Engineer: How does an antibody grip a site where acidic side chains, which are costly to take out of water, lie among greasy ones? The target is a DUF6894 domain-containing protein from Microvirga aerilata.

Its sequence is: MPRYFFNVHIGSDVLGDPDGQDLRDPDQAWEVAKAMAQNLMQTKFEQPINWASSHIEVKDQADEIILEFPFLEAIQIDTQPH

The starting antibody Fv is: VH: EVQLVQSGAEVKKPGASVKVSCKASGYTFTDHDIYWVRQAPGQGLEWIGEIDPEDGGTNFNEKFKSRATLTVDTSTSTAYLELSSLRSEDTAVYYCARRSTRPYWGQGTLVTVSS VL: DIQMTQSPSSLSASVGDRVTITCKASQNIRFRLAWFQQKPGKAPKGLIYSGTVLESGVPSRFSGSGSGTDFTLTISSLQPEDFATYYCQQDFGTAVTFGQGTKVEIK

Co-folded model of the target and the binder:
Amino acid sequence: MPRYFFNVHIGSDVLGDPDGQDLRDPDQAWEVAKAMAQNLMQTKFEQPINWASSHIEVKDQADEIILEFPFLEAIQIDTQPH
Amino acid sequence: EVQLVQSGAEVKKPGASVKVSCKASGYTFTDHDIYWVRQAPGQGLEWIGEIDPEDGGTNFNEKFKSRATLTVDTSTSTAYLELSSLRSEDTAVYYCARRSTRPYWGQGTLVTVSS
Amino acid sequence: DIQMTQSPSSLSASVGDRVTITCKASQNIRFRLAWFQQKPGKAPKGLIYSGTVLESGVPSRFSGSGSGTDFTLTISSLQPEDFATYYCQQDFGTAVTFGQGTKVEIK
């Protein structure tokens, strides 16, 4: 299984992922990044975080960027039918 | 580096067939599907179909299904598109591309169909 | 098949202008969108993949945003070499499909 690394970019700061995760494909990596973003945004930090300027960078073992998950993408806004 | 190198330009008469090659390098050939796209002069991009090099499985745009044949030779890391029963409207640049999150394209092959 | 609808089909702008091109997918394609630049007589050149990731060697004035169904290519300050036709491409579905293209002309 391919290994993907999930690096959290908060502004100019980077929280690296030295171990990575073995996942089936980039679509699974997208769902993992979504879950990570949701969990992080629910976590209380000492300083307020600007999630609008933050993302999760997903890389493969060749250090190639596969995708970037913007934190705001993990937020769902209910559209009102009635 | 990932590279897809296509065969040279072709001039064909209506009713003939053409076979375009696409040699891949810089990655494990069987790890990614190869798809084919064409662009008629002044027109947009049109997907023809794709082939899985691992098992030879194919998917086609219905418009081309009866006339297009996709094959691979894994020993040479080369994909082929054959289009039969050519018409003047088949005049286009034909591209191969690697199907991946970061797509890589060949340089294109001009196929001209004229009487 | 997943339809990709680009807007606008053409535009005219001046050097230095901010240019925005949109691409809408007929269903959720997550991140599986690429942007290409094509100049007359040339093969398409990749600009952005996975919706937002800039290809190496592509100037930083190009950026991509969006996910799901709505995607945007932005040129922050248009340069003379940027007049071209731009295409979006999705590869989420079985068939790879393209937007109809956006021709950018310089006034």
């Amino acid at each position: 299984m391919p290994r993907y690394f999930f690096n959290v970019h908060i502004g100019s700061d980077v929280l690296g992922d030295p171990d990575g995760q073995d996942l089936r494909d980039p679509d699974q990596a997208w769902e993992v990044a979504k879950a990570m973003a949701q969990n992080l945004m629910q976590t209380k930090f000492e300083q307020p975080i600007n999630w609008a300027s933050s993302h999760i960078e997903v890389k493969d073992q060749a250090d190639e960027i596969i995708l970037e998950f913007p934190f705001l993408e993990a937020i769902q806004i209910d559209t009102q039918p009635h | 580096e990932v590279q897809l190198v296509q065969s040279g330009a072709e001039v064909k008469k209506p009713g003939a067939s053409v076979k375009v090659s696409c040699k891949a390098s810089g990655y494990t050939f069987t790890d990614h599907d190869i798809y084919w796209v064409r662009q008629a002069p002044g027109q947009g991009l049109e997907w023809i179909g794709e082939i899985d090099p691992e098992d030879g499985g194919t998917n086609f745009n219905e418009k081309f299904k009866s006339r297009a044949t996709l094959t691979v030779d894994t020993s040479t890391s080369t994909a082929y598109l054959e289009l039969s029963s050519l018409r003047s409207e088949d005049t286009a640049v034909y591209y191969c591309a690697r199907r991946s999150t970061r797509p890589y394209w060949g340089q294109g092959t001009l196929v001209t169909v004229s009487s | 098949d997943i339809q990709m609808t680009q807007s606008p089909s053409s535009l005219s702008a001046s050097v230095g202008d901010r240019v925005t091109i949109t691409c809408k997918a007929s269903q959720n394609i997550r991140f599986r969108l690429a942007w290409f630049q094509q100049k007359p007589g040339k093969a398409p050149k990749g600009l952005i993949y996975s919706g937002t990731v800039l290809e190496s060697g592509v100037p930083s004035r190009f950026s991509g945003s969006g996910s799901g169904t709505d995607f945007t290519l932005t040129i922050s300050s248009l340069q003379p070499e940027d007049f071209a036709t731009y295409y979006c491409q999705q590869d989420f579905g079985t068939a790879v499909t393209f937007g109809q293209g956006t021709k950018v002309e310089i006034k």

Analyst: The site joins a helical surface, including Pro26, Asp27, Trp30, Glu31 and Glu73, to a loop and strand running from Glu64 to Pro70. Target residues carry no prefix, while H: and L: mark the antibody's heavy and light chains, each numbered sequentially. All structures and binding effects here are computed, and none is measured. Each variant is compared with the working design, the best one so far.

Engineer: What does H:Y104R/L:V53F do, in CDR-H3 and CDR-L2?

Analyst: It is predicted to be strongly deleterious. L:Val53 rests against the target's Ile65, Leu67 and Glu68, while H:Tyr104 only grazes Glu64. Phenylalanine may be too bulky beside the strand, but the variant has no reliable modelled placement, and either mutation could be responsible.

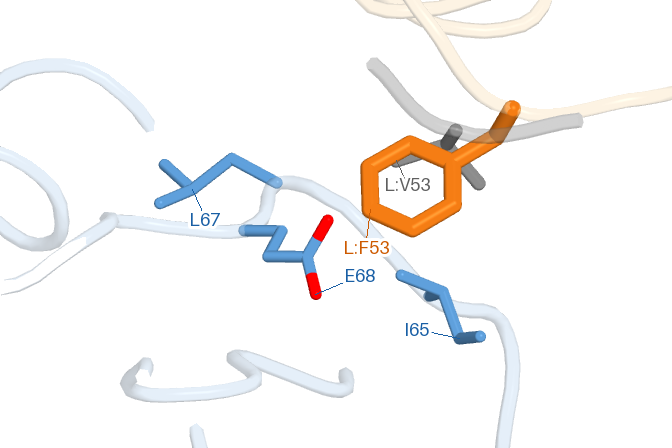
L:V53F beside target Ile65, Leu67 and Glu68, with the old side chain gray, the new one orange and target residues blue. These views use one predicted model apiece and draw its polar contacts as dashes; the discussion ignores those that don't recur across predictions.

Engineer: And L:Y49N/L:S50L, where the framework meets CDR-L2?

Analyst: That variant is expected to be a much weaker binder. L:Tyr49 and L:Ser50 hydrogen-bond to the target backbone at Ile65 and Ile66, respectively. Asparagine has a shorter reach than tyrosine, and leucine lacks a hydroxyl, so those bonds are plausibly lost, though the new arrangement is uncertain.

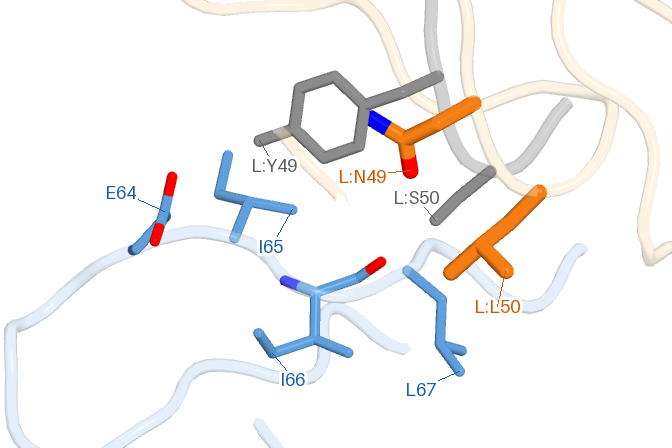
L:Y49N/L:S50L overlaid on the working design's pose, with target Glu64, Ile65, Ile66 and Leu67.

Engineer: What about L:T52F alone, in CDR-L2?

Analyst: It is predicted to be highly deleterious in this design. L:Thr52 hydrogen-bonds to the target's Glu68, which a phenylalanine side chain cannot do. With no dependable model of the complex, where the ring would go is unclear.

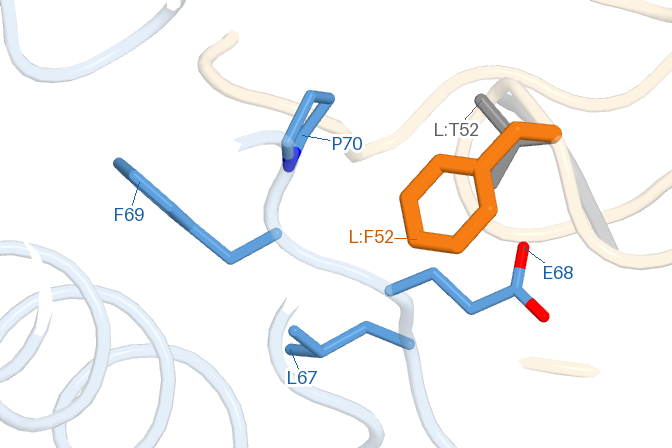
L:T52F superimposed on the working design's pose, near target Leu67, Glu68, Phe69 and Pro70.

Engineer: How does L:R30S/L:V53I fare, in CDR-L1 and CDR-L2?

Analyst: It is predicted to be neutral and is not kept. L:Arg30 forms salt bridges with the target's Asp27 and Glu31 and leans on Trp30; serine trades these for a hydrogen bond to Trp30. L:Ile53 touches the same residues as valine. Either those salt bridges matter little, or the new side chains offset their loss.

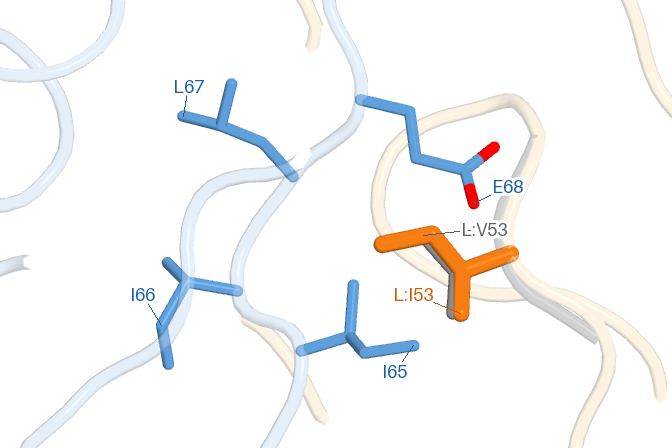
L:V53I with target Ile65, Ile66, Leu67 and Glu68.

Engineer: In the same loops, what comes of L:F31H/L:T52N?

Analyst: A weaker binder is expected. L:Phe31 nestles among the target's Pro26, Trp30 and Leu67, and the more polar histidine loses Pro26. L:Asn52 still touches Glu68 but bonds to its backbone. Elsewhere, H:Thr101 shifts from Pro26 to Ile66. Uncovering Pro26 may be the cost, although neither mutation is isolated.

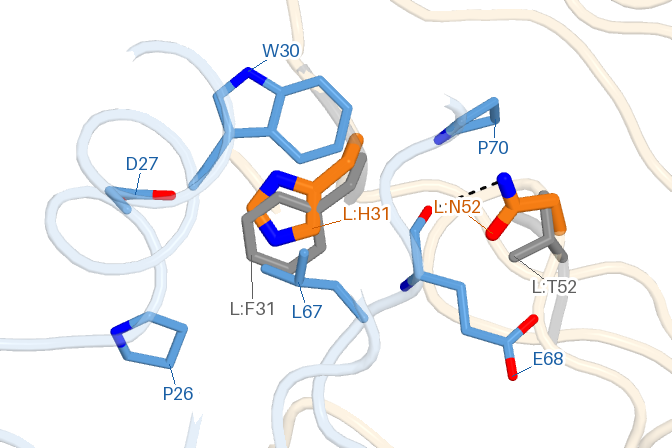
L:F31H/L:T52N among target Pro26, Trp30, Leu67 and Glu68.

Engineer: What happens with H:T101V/L:T52K, in CDR-H3 and CDR-L2?

Analyst: The pair is predicted to be strongly deleterious. H:Thr101 lies against the target's Pro26, and L:Thr52 bonds to Glu68. Valine beside proline and lysine beside glutamate both sound compatible, so the old contacts do not explain this result, and the new ones cannot be assigned.

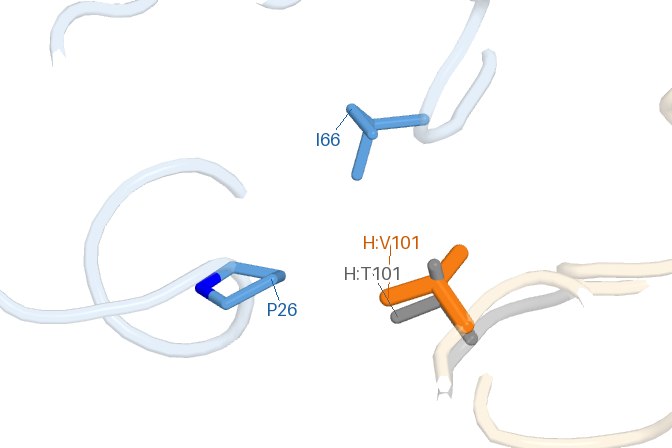
H:T101V placed on the working design's pose, beside target Pro26 and Ile66.

Engineer: And H:R102W/L:V53Q, again in those loops?

Analyst: This is expected to be a far weaker binder. Tryptophan cannot replace the salt bridge from H:Arg102 to the target's Glu64, and glutamine puts a polar amide where L:Val53 meets Ile65 and Leu67. Either could hurt, and no trustworthy structure emerges to distinguish them.

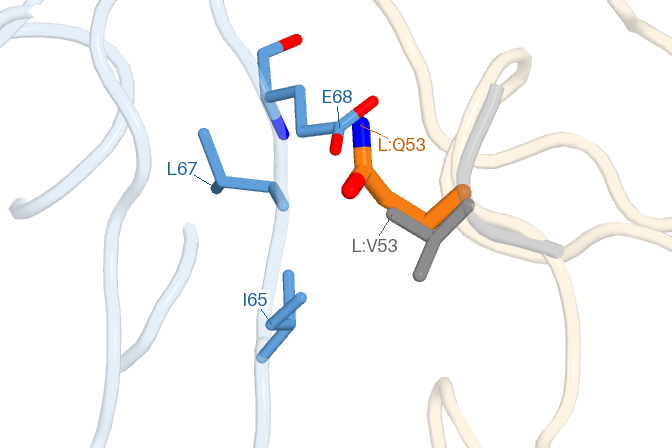
L:V53Q overlaid on the working design's pose, with target Ile65, Leu67 and Glu68.

Engineer: What about H:H32Y/L:G51R, in CDR-H1 and CDR-L2?

Analyst: It is predicted to be beneficial, and both mutations enter the working design. Neither original residue holds a lasting contact, nor does H:Tyr32. L:Arg51, however, forms a salt bridge with the target's Glu73 and a hydrogen bond to the Glu68 backbone. Meanwhile, L:Ser67 loses its Trp30 contact and its bond to Glu73, and L:Arg30 releases Asp27. The new arginine is the likelier source of the gain, though the pairing leaves that unproven.

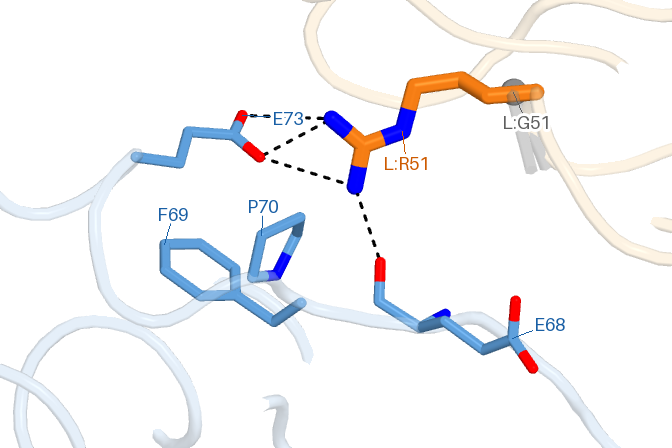
L:G51R near target Glu68, Phe69, Pro70 and Glu73.

Engineer: What does L:R32G do in CDR-L1?

Analyst: The variant is expected to be a weaker binder. Glycine removes the salt bridge from L:Arg32 to the target's Asp27. L:Arg30 regains its own bridge to Asp27, and L:Phe31 now touches that residue, but these adjustments apparently do not compensate. Glycine may also loosen the loop.

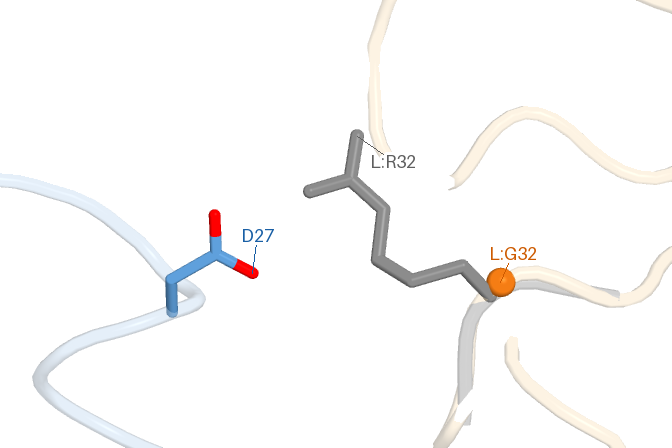
L:R32G beside target Asp27.

Engineer: How about H:Y104T/L:Y49F?

Analyst: That is predicted to be deleterious. Without the tyrosine hydroxyl, L:Phe49 loses the backbone bond to the target's Ile65 and no longer rests against it. H:Thr104 gives up a faint contact with Glu64. H:Arg102 picks up a bond to the Ile65 backbone, seemingly not enough. The missing hydroxyl is a reasonable suspect, but the heavy-chain mutation may contribute.

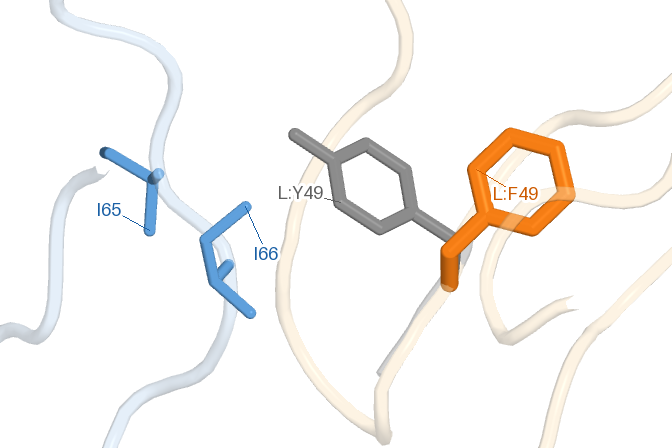
L:Y49F with target Ile65 and Ile66.

Engineer: What follows from L:F31P/L:G93D, in CDR-L1 and CDR-L3?

Analyst: A much weaker binder is expected, and its position on the target is unresolved. Proline removes the aromatic ring that covers the target's Pro26, Trp30 and Leu67, and it constrains the backbone. L:Gly93 has no persistent contact, but aspartate there adds negative charge to an antibody facing an acidic site, which could also count.

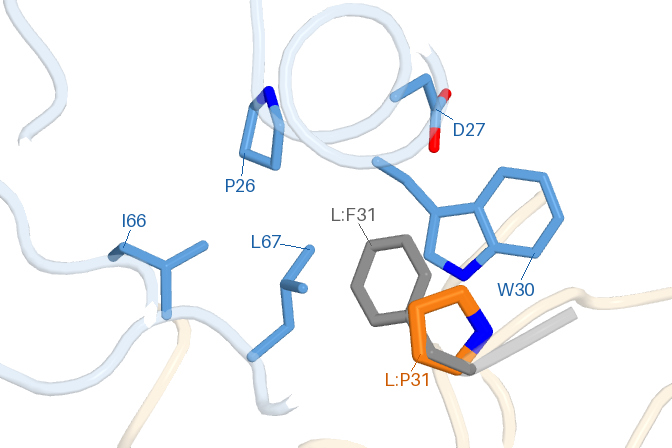
L:F31P among target Pro26, Asp27, Trp30, Ile66 and Leu67.

Engineer: And L:F31I/L:Y49M?

Analyst: This pair is predicted to be severely deleterious. Both replacements are hydrophobic, yet isoleucine lacks the flat face that L:Phe31 offers the target's Trp30, and methionine cannot reproduce the hydroxyl bond from L:Tyr49 to Ile65. Greasiness alone seems insufficient, though there is no credible bound structure to check.

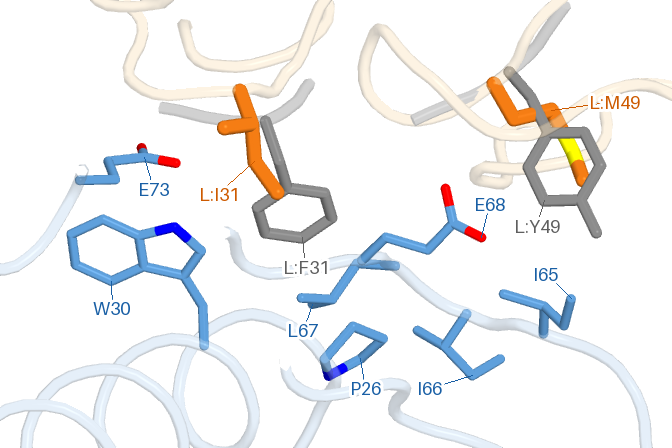
L:F31I/L:Y49M superimposed on the working design's pose, near target Pro26, Trp30, Ile65 and Leu67.

Engineer: What is the effect of L:R30E/L:R51G?

Analyst: It is expected to give a far weaker binder. Returning to glycine removes the side chain that links L:Arg51 to the target's Glu73 and Glu68 backbone. L:Glu30 puts a negative charge where arginine pairs with Glu31. Lost attraction and added repulsion are a plausible reading, with the new geometry undetermined.

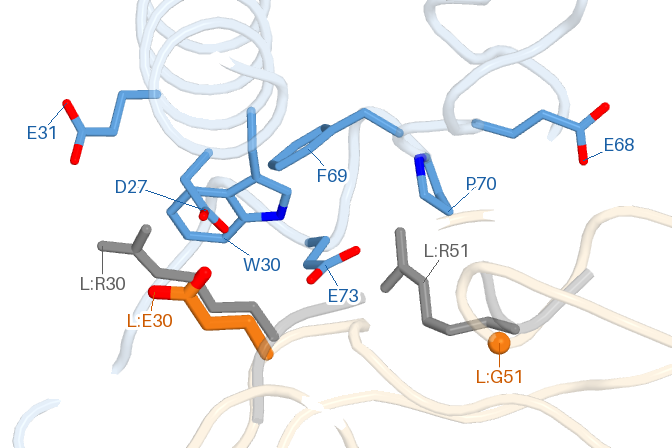
L:R30E/L:R51G placed on the working design's pose, with target Trp30, Glu31, Glu68 and Glu73.

Engineer: Within CDR-H3, what about H:R102Y/H:Y104R?

Analyst: It is predicted to be strongly deleterious. H:Tyr102 still touches the target's Glu64 but cannot form the salt bridge, and H:Arg104 finds no stable partner where tyrosine brushes Glu64. The loop's net charge is unchanged, which suggests that the placement of the charge matters.

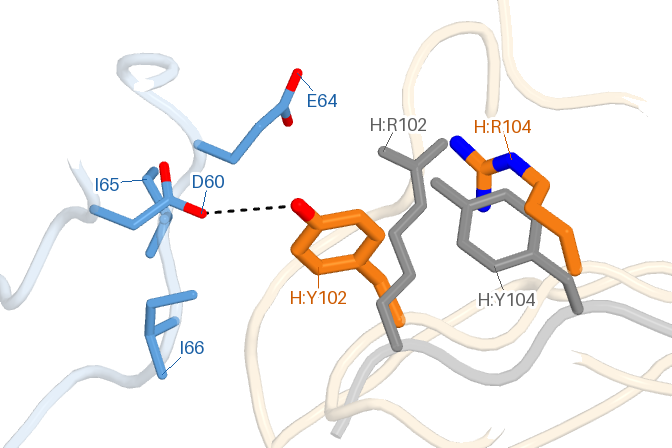
H:R102Y/H:Y104R near target Asp60, Glu64, Ile65 and Ile66.

Engineer: How does L:T52F/L:V53I fare?

Analyst: It is expected to be a stronger binder, and both mutations are carried forward. L:Phe52 exchanges the hydrogen bond to the target's Glu68 for nonpolar contact with Pro70. L:Val53 at this stage touches Ile65 and Glu68, and the larger isoleucine reaches Leu67 too. L:Arg51 also settles against Trp30.

L:T52F alone is predicted to be highly deleterious in the starting design, so its effect appears to depend on context. The neighboring L:Arg51 or L:Ile53 may help seat the ring, but these variants do not show which.

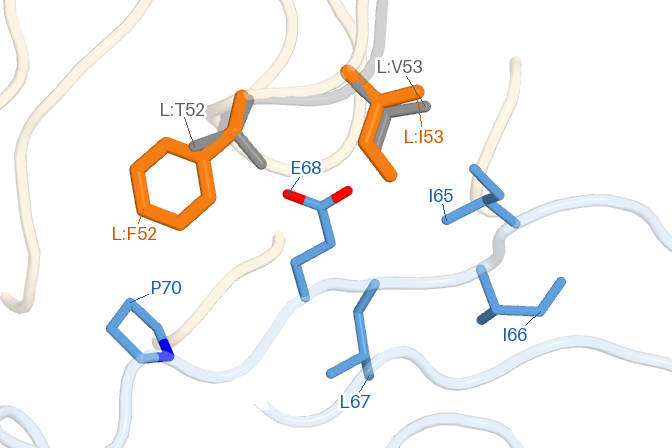
L:T52F/L:V53I beside target Ile65, Leu67, Glu68 and Pro70.

Engineer: What does L:F92Y do in CDR-L3?

Analyst: It is predicted to be neutral, so the working design keeps phenylalanine. L:Phe92 has no sustained contact, and tyrosine merely skims the target's Asp27, probably too peripherally for its hydroxyl to matter.

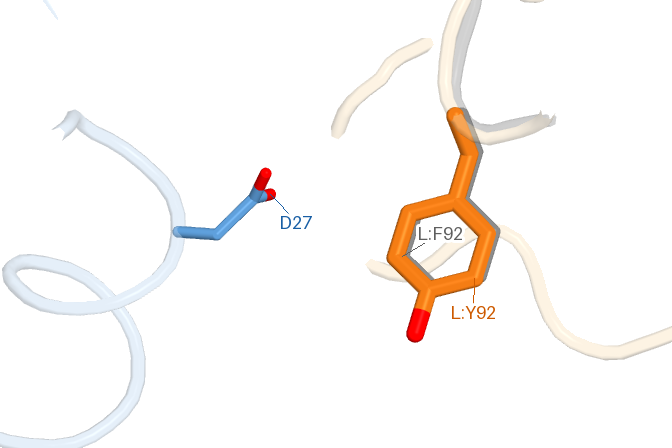
L:F92Y near target Asp27.

Engineer: And H:T101P, in CDR-H3?

Analyst: It is predicted to be beneficial and is kept. H:Thr101 by now rests on the target's Ile66, whereas proline spans both Ile66 and Pro26. Its nonpolar ring suits those neighbors and may also steady the loop in a favorable shape.

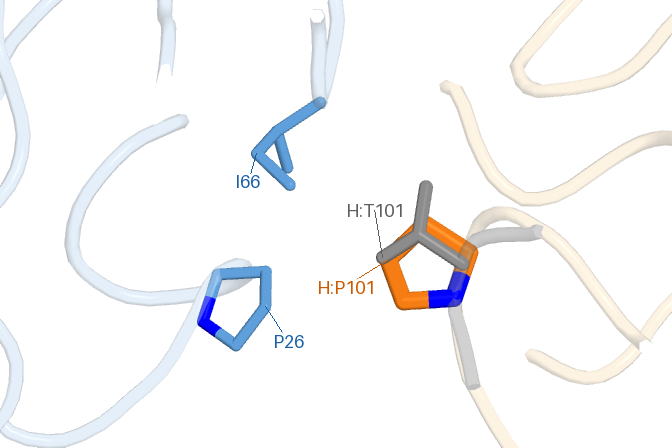
H:T101P with target Pro26 and Ile66.

Engineer: Which design comes out best overall?

Analyst: The one carrying H:H32Y/H:T101P/L:G51R/L:T52F/L:V53I. It is expected to be a much stronger binder than the start, and its interface is modelled with confidence.

Its sequence is: VH: EVQLVQSGAEVKKPGASVKVSCKASGYTFTDYDIYWVRQAPGQGLEWIGEIDPEDGGTNFNEKFKSRATLTVDTSTSTAYLELSSLRSEDTAVYYCARRSPRPYWGQGTLVTVSS VL: DIQMTQSPSSLSASVGDRVTITCKASQNIRFRLAWFQQKPGKAPKGLIYSRFILESGVPSRFSGSGSGTDFTLTISSLQPEDFATYYCQQDFGTAVTFGQGTKVEIK

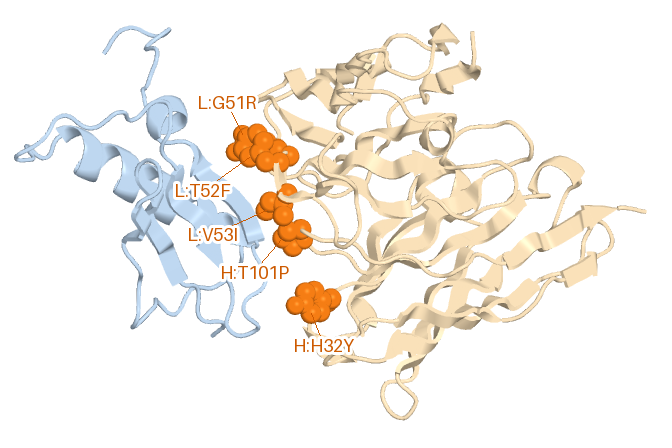
The whole final complex, with the target pale blue, the antibody pale orange and side chains that differ from the start as orange spheres.

Engineer: So what does this target want from a binder?

Analyst: The predictions favor arginines placed at particular target acids: H:Arg102 at Glu64, L:Arg32 at Asp27 and L:Arg51 at Glu73. L:Arg30, at Glu31, looks more negotiable, since serine is tolerated there alongside L:V53I.

They also favor closely fitting nonpolar side chains. Aromatic L:Phe31 covers Pro26, Trp30 and Leu67, compact H:Pro101 meets Pro26 and Ile66, and branched L:Ile53 lies along Ile65 and Leu67. L:Phe52 suits Pro70 when flanked by L:Arg51 and L:Ile53. The hydroxyl-bearing L:Tyr49 and L:Ser50 supply hydrogen bonds to the target backbone at Ile65 and Ile66.

The predictions disfavor removing the well-placed arginines, adding acidic residues near this site, replacing L:Phe31, giving up those backbone bonds, or putting an aromatic or polar residue in place of L:Ile53. Most of those cautions come from paired mutations, so they are firmer for the combinations than for any single residue.